# Editing a minibinder against a Bizionia epimerase

The target was a nucleoside-diphosphate-sugar epimerase from Bizionia.

Target sequence: MTKTISVLGCGWLGKPLALKLSDNYVVKASNRTHENRSTFEHHNIIHYIIDIQDESLVRSEFLKADILVLPIAHKNSSDFKRLIASIEKSWIKQVIFISSTSVYENKNTIVTEETPTNSSDLAQIEQLFLKAKNFDTTLIRFAGLYGYNRNPVNFISSTKTMSNPEGYINLIHRDDCIAIIEKIISKNLGNTVFNACCSSHPKRKDFYTGLATKYGKPLPEFEATSKDRFKIVSNDKLVHTLNYTFIHNDLTTI

Starting binder sequence: MNYEEVRKIISEKDGQYDDPEQFLIDFLNEYGDKIEISDDEVAELFKEYRGMPKEQTKEVIKEI

All structures and outcomes here were predicted by computation, and none was checked in the laboratory.

## 1. E21Q+Q22K

On binder helix 2, E21 formed a salt bridge with target R150, and Q22 rested against target S100. Editing both was predicted to be strongly deleterious, so the starting design remained the running best. The mutant could not be placed reliably on the target. Removing an acid beside an arginine while adding a positive charge next door may have spoiled the fit, though either edit could have been responsible.

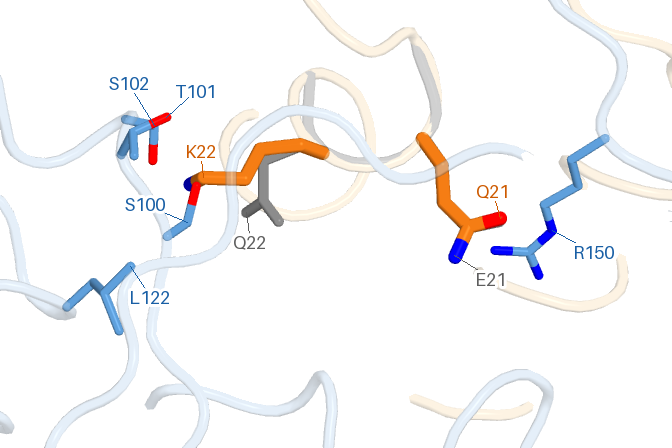
E21Q+Q22K overlaid on the earlier pose, with old side chains gray, new ones orange, and target S100, T101, S102, L122 and R150 blue. Here and below, any dashes link polar atoms that lie close in one sampled model; some don't hold up in repeat predictions, and the text doesn't count them.

## 2. R50M

R50, on binder helix 3, held its positive charge close to that of target R204. The edit was predicted to be beneficial and was carried forward. M50 only grazed target F155. Elsewhere, binder Q16 gained a hydrogen bond to target D228, and binder Q56 lost its packing against target R150. Since the uncharged methionine made so little contact, relief of repulsion was the likeliest explanation.

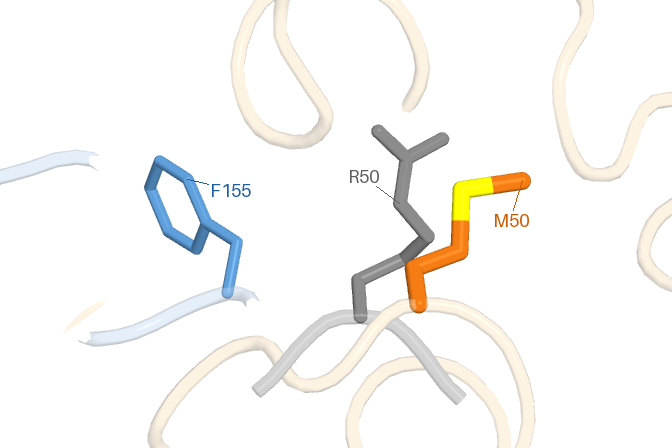
R50M with target F155.

## 3. E48S+G51K

E48, on binder helix 3, lay against target K160 in a salt bridge, while binder loop residue G51 brushed target N154 and F155. This pair was predicted to be highly deleterious and was dropped. No dependable binding arrangement emerged. Serine could not replace the acid's charge, and lysine may have crowded a loop suited to glycine.

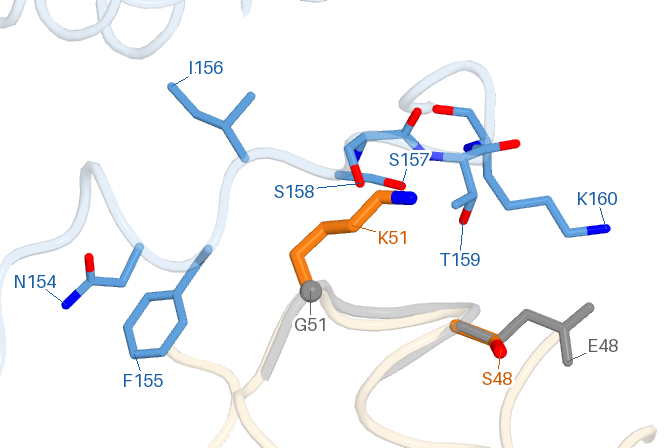
E48S+G51K overlaid on the earlier pose, beside target residues N154 through K160.

## 4. E48Q+E63K

Binder E48 paired with target K160, and E63, on binder helix 4, hydrogen-bonded through its backbone to target R32. The mutant was predicted to be severely deleterious, leaving the running best unchanged. The binder sat differently, with its Q48 skimming target K75 and its K63 making no lasting contact. Losing two acids and adding a lysine probably suited this lysine- and arginine-rich site poorly.

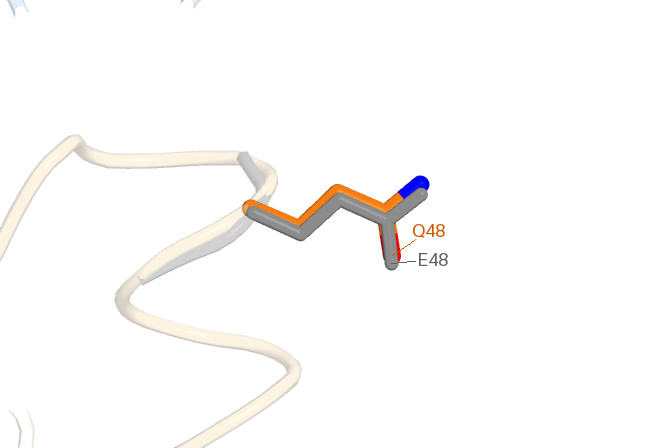
E48Q, with the old binder overlaid on the mutant's pose and no target residue near enough to draw.

## 5. Q22H+G51L

Binder Q22 contacted target S100, and binder G51 lightly touched target N154 and F155. Together the edits were predicted to be strongly deleterious, and neither was kept. The binder's position became uncertain. A rigid histidine ring may have fitted worse than flexible glutamine, or leucine may have strained the loop.

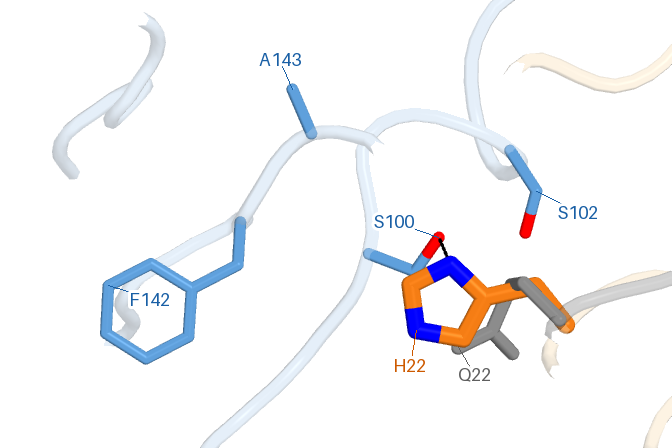
Q22H with target S100, S102, F142 and A143.

## 6. Y3K+F27L

Neither Y3, on binder helix 1, nor F27, on binder helix 2, touched the target consistently. The combination was predicted to be beneficial and joined R50M in the running best.

The new residues made no steady target contact either. Binder D18 gained packing against target I169 and L171 but lost a hydrogen bond to target N170. Binder I64 stopped packing against target A73, and binder E30 came near the like-charged target D121. These mixed shifts did not explain the gain, which may have arisen within the binder's own fold.

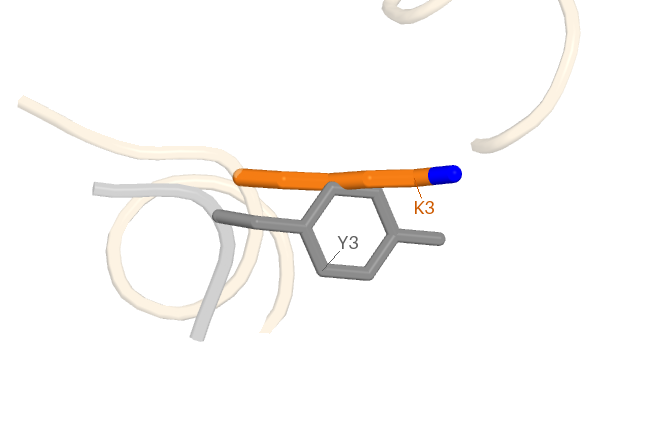
Y3K, with no target residue close enough to show.

## 7. P20G+E63K

P20, on binder helix 2, sat against target F155. Binder E63 now touched target G11 and hydrogen-bonded to the backbone of target W12, besides its own backbone bond to target R32. Replacing both was predicted to be highly deleterious, and the mutant was discarded. It had no well-defined bound structure. Glycine may have loosened the helix and lost the nonpolar contact, while lysine could not accept a hydrogen bond as glutamate's side chain did.

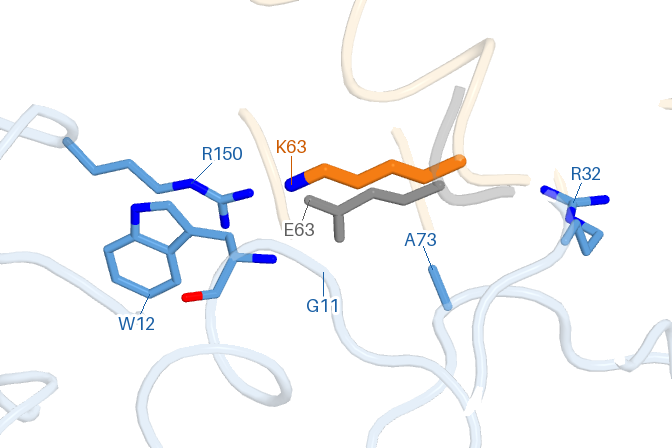
E63K overlaid on the earlier pose, with target G11, W12, R32, A73 and R150.

## 8. G15V+P53V

Both positions lay in binder loops: G15 made backbone hydrogen bonds to target S163 and N164, and P53 just reached target N154. The two valines were predicted to be severely deleterious and were not retained. Modelling gave no trustworthy placement. Branched valine disfavors many backbone shapes open to glycine and lacks proline's ring, so either loop might have been distorted.

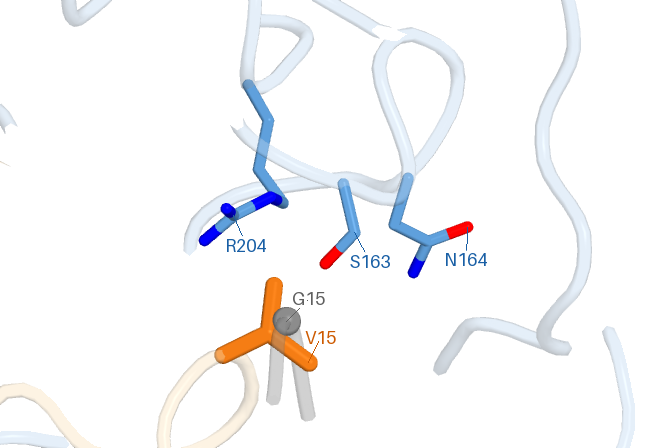
G15V overlaid on the earlier pose, with target S163, N164 and R204.

## 9. Q56E

Q56, on binder helix 4, made glancing contact with target N149, R150, N154 and F155. This single edit was predicted to be strongly deleterious, and the running best stood. No convincing complex formed in the model. An acid near target R150 looked complementary, so the contacts did not explain the loss, although the extra charge may have conflicted with the binder's other acids.

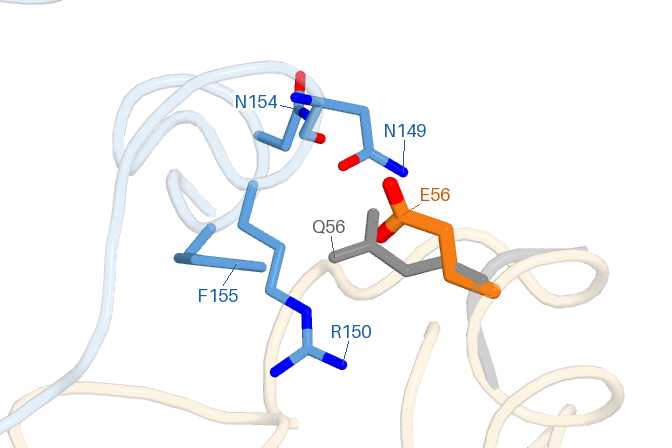
Q56E overlaid on the earlier pose, with target N149, R150, N154 and F155.

## 10. Y17F

Binder loop residue Y17 leaned on target S102. Removing its hydroxyl was predicted to be highly deleterious, so tyrosine stayed. F17 lay against a different patch, comprising target N106, N164, G167, R204, R229 and F230. Binder I64 regained target A73, but binder G15 lost its bond to target S163 and binder D18 its packing against target L171. The hydroxyl may have helped orient the ring and its loop, and the ring's new contacts did not make up for the change.

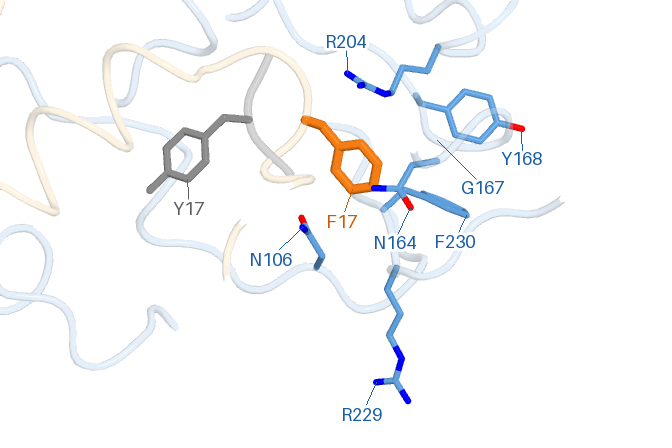
Y17F with target N106, N164, G167, Y168, R204, R229 and F230.

## 11. I25T+E48R

I25, on binder helix 2, packed against target A73, and binder E48 bridged to target K160. The effect was predicted to be severely deleterious, and both edits were set aside. T25 scarcely reached target A73, while R48 made only a backbone hydrogen bond to target T159. Binder D14 and G15 lost backbone bonds to target S163, and binder D18 left target L171. A smaller nonpolar contact, the reversed charge, or both probably did the damage.

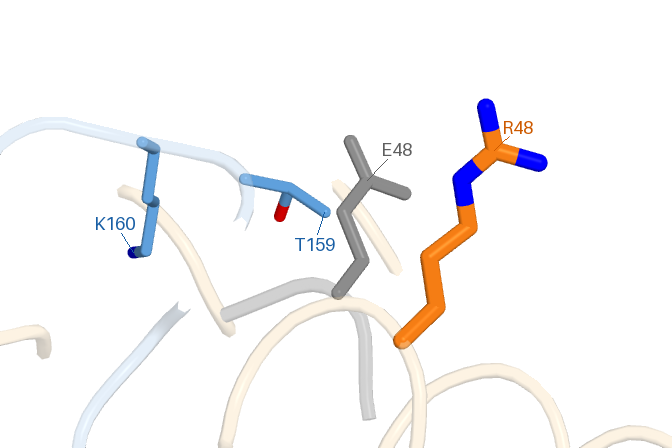
E48R with target T159 and K160.

## 12. E21L+D26E

On binder helix 2, E21 now lay against target R150 and F155, and D26 hydrogen-bonded to target S102. This mutant was predicted to be roughly neutral and did not displace the running best. L21 still packed against target R150, and E26 kept the bond to target S102, while contacts around binder D14 to D18 were reshuffled. Leucine plausibly stood in for glutamate's nonpolar stem, and the longer acid could still accept the hydrogen bond.

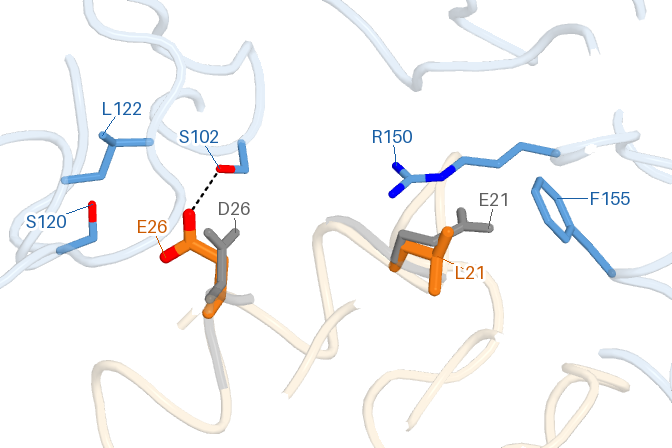
E21L+D26E with target S102, S120, L122, R150 and F155.

## 13. Q22M+E63S

Binder Q22 met target S100, and binder E63 engaged target G11, W12 and R32. These edits were predicted to be strongly deleterious and went no further. The mutant found no clear position on the target. Methionine lacked glutamine's polar amide, and serine may have been too short to reach the backbone of target W12, but the two effects could not be separated.

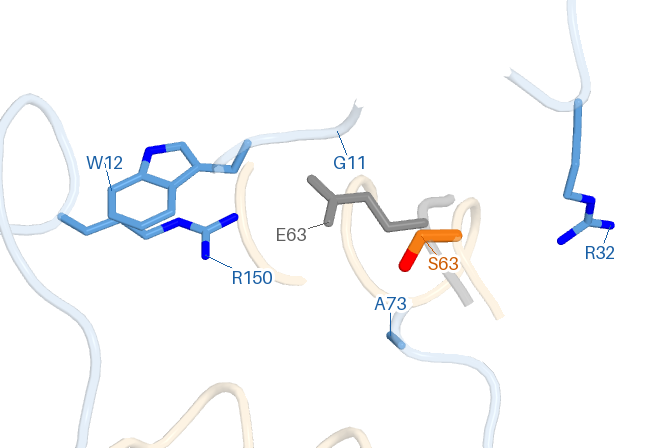
E63S with target G11, W12, R32, A73 and R150.

## 14. D19S+Q56E

Binder loop residue D19 touched target G144 and hydrogen-bonded to the backbone of target L145. Binder Q56 still skimmed target N149, R150, N154 and F155. The pair was predicted to be beneficial, and both edits entered the running best.

S19 nestled against target G144 and F155, and E56 packed against target R150. Binder D14 gained packing and a hydrogen bond at target S163, and binder Q16 a backbone bond to target N106. In exchange, the backbones of binder D14 and G15 released target S163, and binder D18 left target I169.

Q56E alone had been predicted to be strongly deleterious on the same design, so D19S changed its effect. Perhaps removing one acid let the interface accommodate another. D19S was never tried by itself.

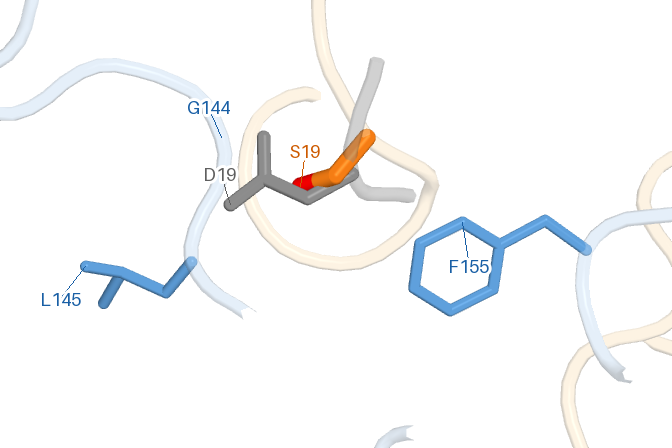
D19S with target G144, L145 and F155.

## 15. Y17K

Binder Y17 still rested on target S102. Lysine there was predicted to be deleterious and was not adopted. K17 only brushed target R204. Binder D14 lost contacts with target S163, and binder D18 traded a hydrogen bond to target T101 for one to the backbone of target N170. Gains at binder G15 and E21 did not compensate. As with phenylalanine, the contact with target S102 disappeared, suggesting that both ring and hydroxyl mattered.

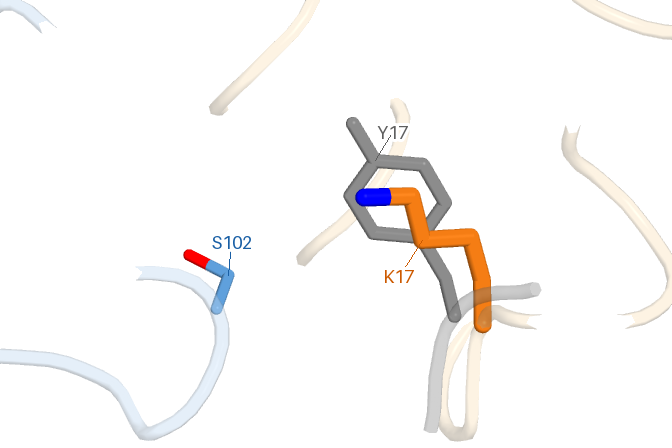
Y17K with target S102.

## 16. D26Q+I64E

Binder D26 hydrogen-bonded to target S102, and the binder's C-terminal I64 bonded through its backbone to target R32. This combination was predicted to be highly deleterious and was rejected. Its placement on the target was unresolved. Since glutamate had been tolerated at binder position 26, losing the charge may have mattered, or the new terminal acid may have been at fault.

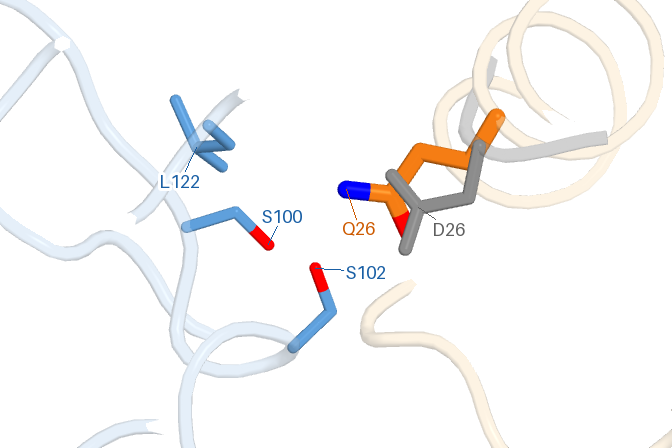
D26Q overlaid on the earlier pose, with target S100, S102 and L122.

## The resulting design

The overall best was Y3K+D19S+F27L+R50M+Q56E, reached in mutant 14. Relative to the start, these edits together were predicted to be strongly beneficial, and the interface was modelled with confidence.

Final binder sequence: MNKEEVRKIISEKDGQYDSPEQFLIDLLNEYGDKIEISDDEVAELFKEYMGMPKEETKEVIKEI

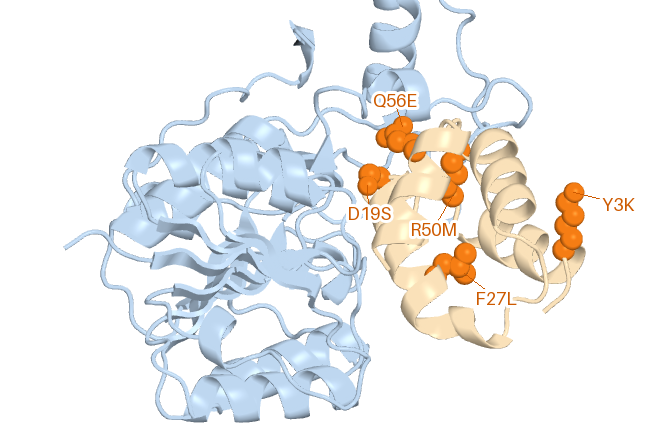
The final complex, with the target pale blue, the binder pale orange, and side chains that differ from the start as orange spheres.

## What this target wants from a binder

The predictions favored a polar binder loop from D14 to S19. Binder D14 and a flexible G15 held target S163 and N164, tyrosine at binder position 17 met target S102, and binder D18 formed a salt bridge with target K231.

On binder helix 2, they favored nonpolar P20 and I25 against target F155 and A73, the amide of Q22 bonding to target S100 and T101, and an acid at position 26 for target S102. Binder N29 bonded to the backbone of target A73 and K75. Binder E21 paired with target R150, although leucine was tolerated alongside D26E.

Further along, the preferred binder kept acids at positions 48 and 63, facing target K160 and the backbone of target W12, with uncharged methionine at 50 and glycine at 51. Glutamate at binder position 56 was favored only together with serine at 19.

The clearest things to avoid in the predictions were arginine at binder position 50 near target R204, replacing binder Y17, and Q56E alone. Every mutant that altered binder Q22, E48, G51 or E63 was also predicted to be strongly deleterious, as was each lone attempt at G15, P20, I25, P53 or I64. All of those carried two edits, however, so no single position could be blamed with certainty.